Biochemist: The target is a TfoX N-terminal domain-containing protein from Planctomycetaceae: MPYSQSLAGRTRDLLAGRRDIEEKRMFGGIVFLLNGNMLVGIWKDSIIARLGAEEAEAALQEPDVGPFDITGKPMKNWVLVGPDGVDTDEQLRSWIDRAERFVWTLPAK

The starting nanobody, numbered sequentially along its chain, is: QVQLQESGGGLVQAGGSLRLSCAASGSIDSSATMGWYRQAPGKQREFVAISTPSGTTVAGSVKGRFTISRDNAKNTVYLQMNSLEPEDTAVYYCNVWQNRQDYWGQGTQVTVSA

Structural biologist: All structures and outcomes here are computed, not measured by experiment.

Biochemist: Binder S31 in CDR1 touches target R93, and binder R100 in CDR3 forms salt bridges with target D20 and E100. True or false: S31R with R100K weakens predicted binding.

Structural biologist: True, greatly. No reliable complex emerges. Arginine might repel target R93, and lysine might bridge the acids less well, but their effects are inseparable here.

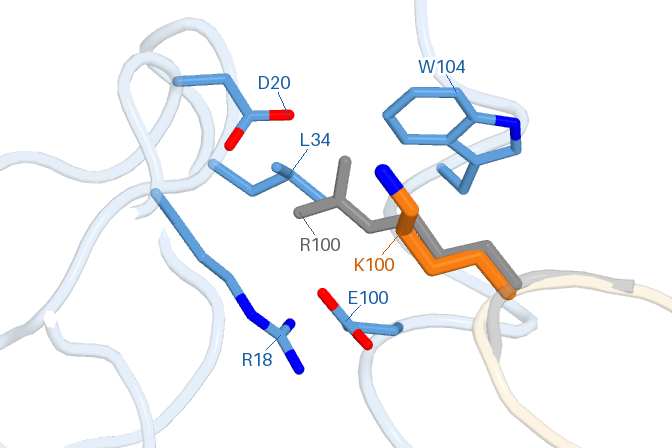
R100K overlaid on the parent's pose near target D20 and E100, with the old side chain gray, the new one orange and target residues blue. Dashes in these pictures mark polar contacts in a single prediction; the text goes by what most predictions agree on, which may be fewer bonds.

Biochemist: Binder N95 in CDR3 hydrogen-bonds to target R101. Predict how N95Y affects complex formation.

Structural biologist: It is predicted to be strongly disfavoured, with no convincing placement. Tyrosine may be too large for the amide's spot.

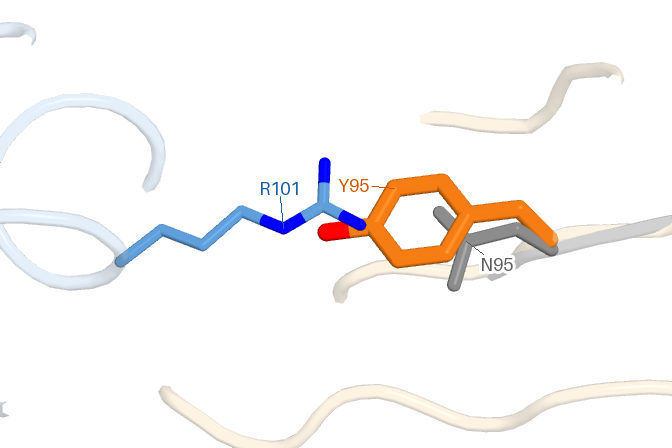
N95Y overlaid on the parent's pose beside target R101.

Biochemist: Binder S31 meets target R93, while T57 in CDR2 touches target A58 and hydrogen-bonds to E62. Does predicted binding rise with S31T and T57D?

Structural biologist: No, it falls steeply, leaving the arrangement uncertain. Aspartate could repel target E62, though neither substitution is isolated.

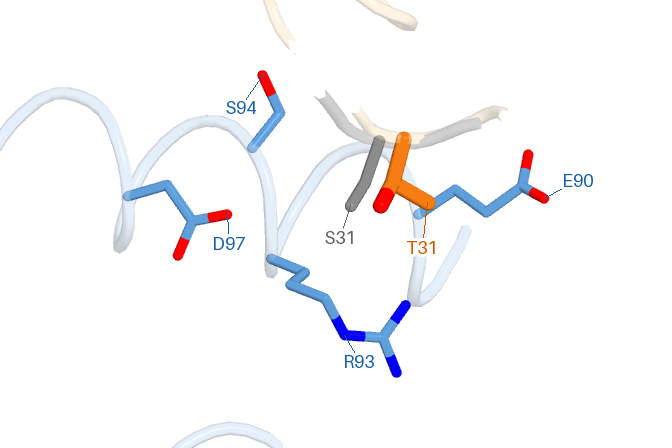
S31T overlaid on the parent's pose near target R93 and S94.

Biochemist: Binder W97 in CDR3 lies against target D97, E100 and R101, hydrogen-bonding to D97's backbone. Is W97N predicted to strengthen or weaken binding?

Structural biologist: To weaken it greatly, with no dependable docking. Asparagine probably cannot cover the stretch of helix that the indole does.

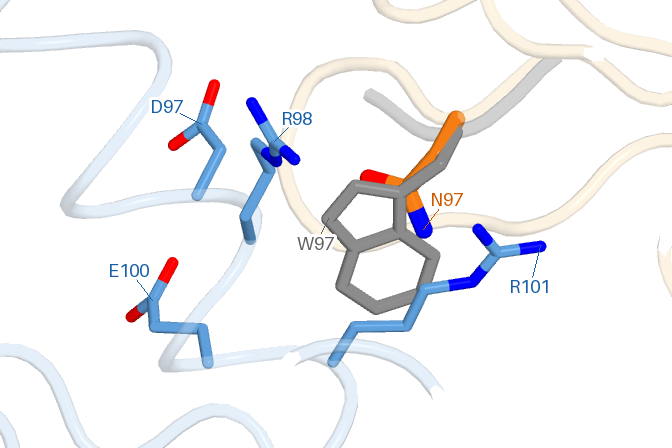
W97N overlaid on the parent's pose near target D97, E100 and R101.

Biochemist: Binder V58 in CDR2 has no steady target contact. What's V58W likely to do to binding?

Structural biologist: Likely enhance it, so this becomes the parent. W58 makes a backbone hydrogen bond to target Q61, and binder T57 settles against target E62. Since that bond needs no indole, tryptophan may help by positioning the loop.

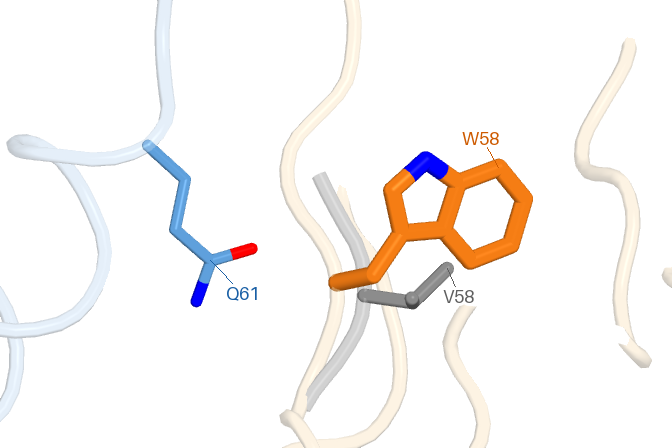
V58W beside target Q61.

Biochemist: Binder T57 now touches target A58 and E62, hydrogen-bonding to the latter. True or false: T57S weakens predicted binding.

Structural biologist: False; it barely shifts, and the parent stays. Serine preserves those contacts, suggesting that the hydroxyl matters more than the methyl.

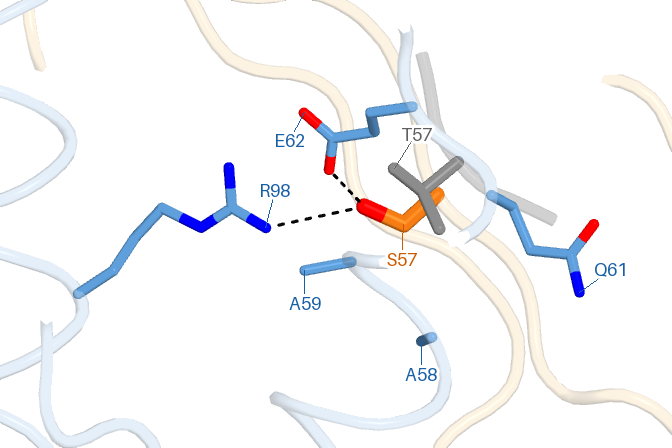
T57S near target A58 and E62.

Biochemist: Binder P53 in CDR2 rests against target E90, Q91 and S94. What is the predicted effect of P53Y on complex formation?

Structural biologist: It is strongly disfavoured. Tyrosine retains only E90, binder S54 loses its hydrogen bond to target W95, and binder W97 slips off target D97. The ring may disturb how this parent sits.

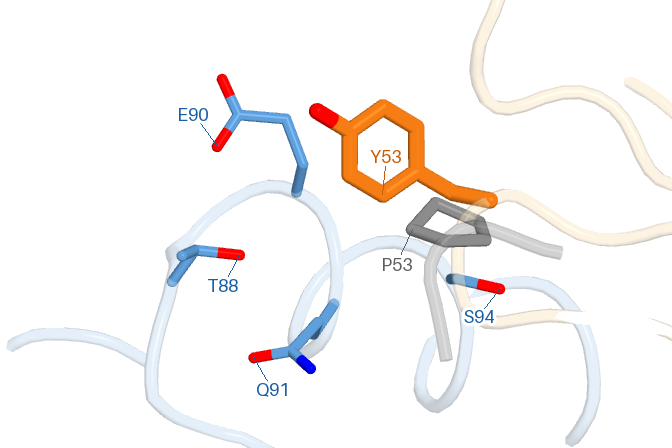
P53Y near target E90, Q91 and S94.

Biochemist: Back to binder S31, touching target R93. Determine whether predicted binding rises after S31F.

Structural biologist: Yes, it rises, and S31F is carried forward. Phenylalanine spans target R93, S94 and D97, while binder N99 gains hydrogen bonds to R93 and D97. The ring plausibly covers surface beyond serine's reach.

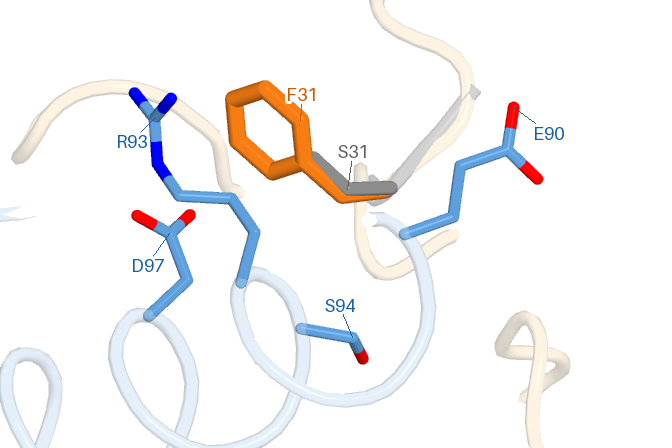
S31F near target R93, S94 and D97.

Biochemist: Binder W97 still contacts target D97, E100 and R101. Should we expect W97Y to strengthen or weaken binding?

Structural biologist: Expect it to be much weaker. Tyrosine touches D97 and R101 but loses E100 and the bond to D97's backbone, and binder N99's hydrogen bonds vanish. Aromaticity alone seems insufficient without the indole's breadth and NH.

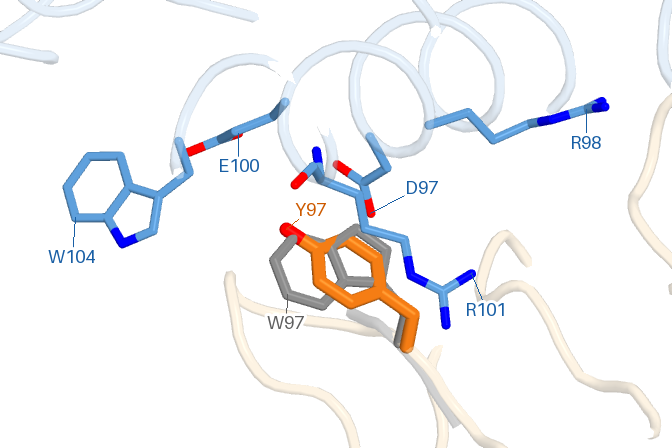
W97Y near target D97, E100 and R101.

Biochemist: Binder F31 covers target R93, S94 and D97; T57 touches target A58 and Q61 and hydrogen-bonds to E62. What are F31L and T57R likely to do?

Structural biologist: Likely diminish binding severely; the complex cannot be placed with confidence. Leucine may cover less surface, or arginine may crowd the site despite its complementary charge.

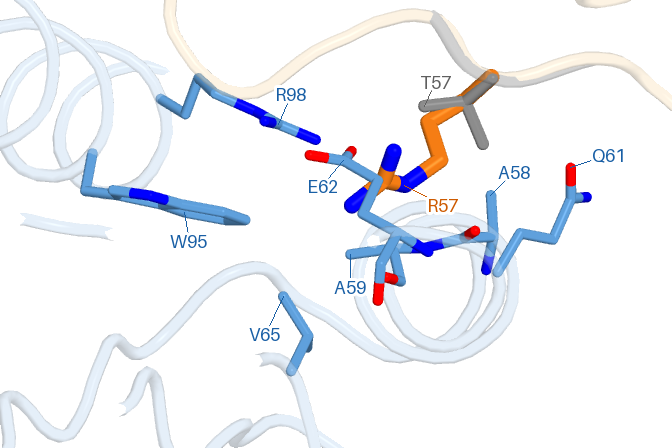
T57R overlaid on the parent's pose near target A58, Q61 and E62.

Biochemist: Binder R100 bridges target D20 and E100, touches W104 and lies near R18. True or false: R100K alone weakens predicted binding.

Structural biologist: True, by a wide margin. Lysine keeps the D20 salt bridge but merely touches E100, and binder W97 loses its E100 contact. Arginine's broad guanidinium probably offers something that charge alone cannot.

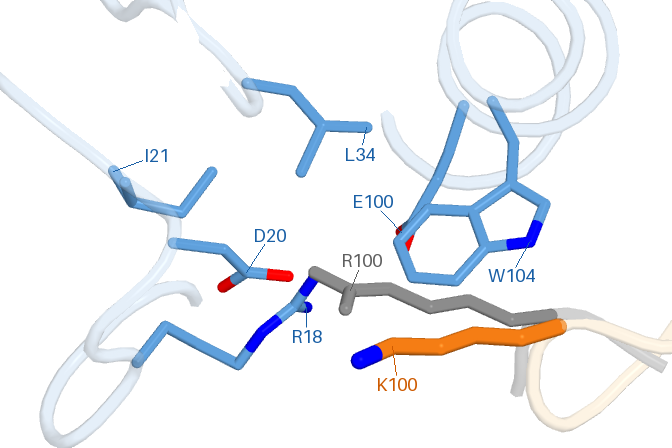
R100K near target R18, D20, E100 and W104.

Biochemist: Binder S54 in CDR2 hydrogen-bonds to target E62 and touches W95. Predict complex formation with S54L.

Structural biologist: It is predicted to be much less favourable. Leucine trades those partners for target Q91 and S94, and binder F31 loses target S94 and D97. This spot may need a small polar group.

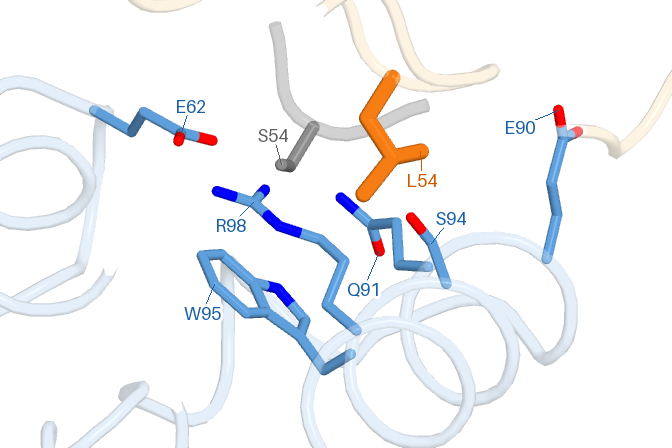
S54L near target E62, Q91, S94 and W95.

Biochemist: S54M replaces that same serine beside target E62 and W95. Does predicted binding rise?

Structural biologist: No, it drops sharply. Methionine meets only target Q91, and binder F31 loses the same contacts. Flexibility apparently cannot make up for added bulk and a missing hydroxyl.

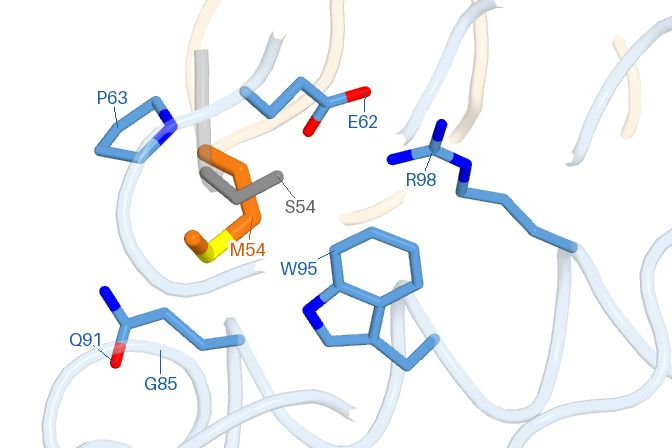
S54M near target E62, Q91 and W95.

Biochemist: Binder P53 contacts target E90, Q91 and S94, and D102 in CDR3 forms a salt bridge with target R101. Is P53Y with D102L predicted to strengthen or weaken binding?

Structural biologist: To strengthen it, giving a new parent. Y53 touches target E90 and S94. L102 gives up the salt bridge and lies against target W104, a plausible hydrophobic match, while binder T33 reaches target R101. P53Y alone fared badly, but this parent also carries F31, so D102L cannot take sole credit.

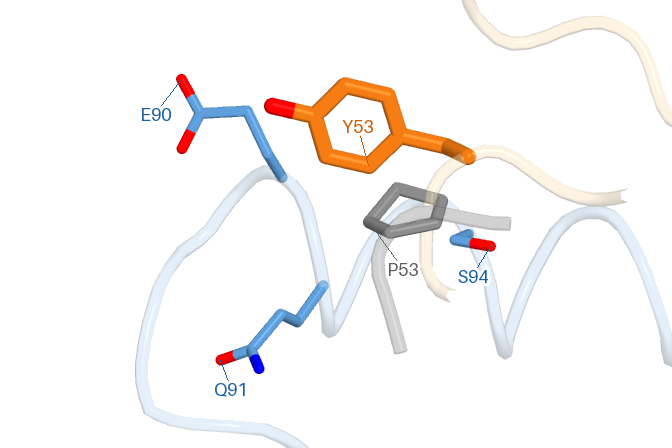
P53Y near target E90, Q91 and S94.

Biochemist: Binder T52 in CDR2 touches target R98, while T57 meets target A58 and E62 and hydrogen-bonds to A58's backbone. What are T52A and T57S likely to do?

Structural biologist: Likely enhance binding, and both are kept. A52 retains R98; S57 hydrogen-bonds to E62 and adds Q61. Binder Y53 gains target Q91, and S54 gains target S94 and W95. Smaller side chains may let CDR2 nestle closer. T57S was neutral earlier, but T52A is never tried alone.

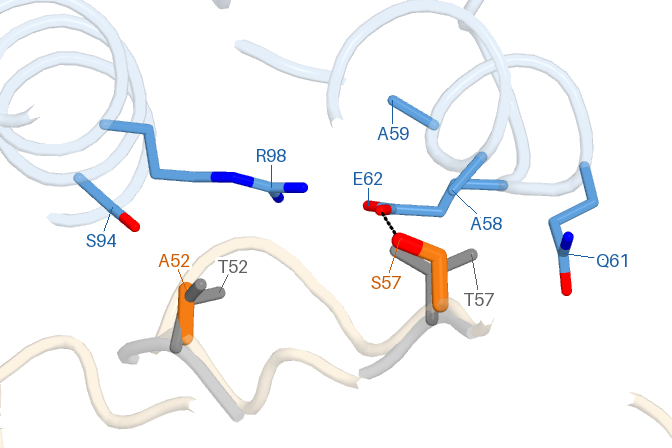
T52A and T57S near target A58, Q61, E62 and R98.

Biochemist: Binder F31 now touches target E90, and W97 lies across target D97, E100, R101 and W104. True or false: F31K with W97N weakens predicted binding.

Structural biologist: True, drastically, and no trustworthy pose remains, so the parent stands. Losing the indole could suffice, given W97N's earlier result; lysine's share is unknown.

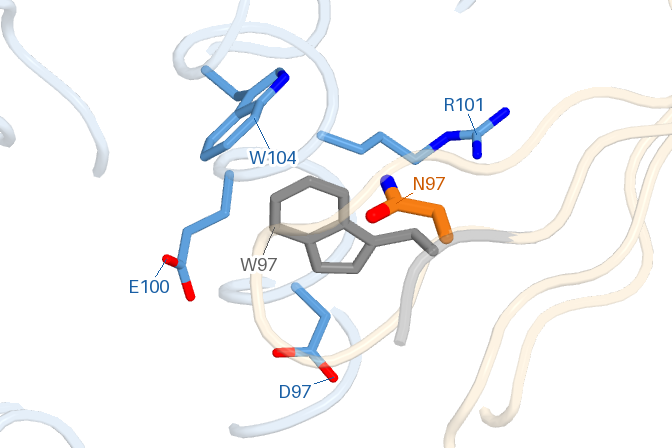
W97N overlaid on the parent's pose near target D97, E100, R101 and W104.

Biochemist: Which design is best overall?

Structural biologist: The one carrying S31F, T52A, P53Y, T57S, V58W and D102L, confidently modelled and predicted to bind far better than the start: QVQLQESGGGLVQAGGSLRLSCAASGSIDSFATMGWYRQAPGKQREFVAISAYSGTSWAGSVKGRFTISRDNAKNTVYLQMNSLEPEDTAVYYCNVWQNRQLYWGQGTQVTVSA

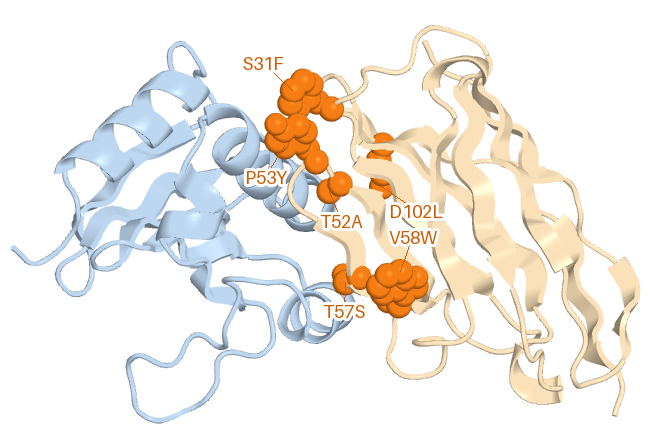
The final complex, with target pale blue, binder pale orange and side chains differing from the start as orange spheres.

Biochemist: What does this target want from a binder?

Structural biologist: In CDR3, the predictions favour tryptophan at 97 across the target helix from D97 to W104, asparagine at 95 for target R101, and arginine at 100 beside target D20. In CDR2, they favour small hydroxyl residues at 54, near target S94 and W95, and at 57, near target E62, plus tryptophan at 58 by target Q61. Phenylalanine suits binder 31, and framework Y37 and F47 hold the target helix around E55.

Binder A52, Y53 and L102 are supported only in combination. The predictions argue against shrinking binder W97, swapping R100 for lysine, or putting bulk at 54 or 95, and, less certainly, against charge at 31 or 57.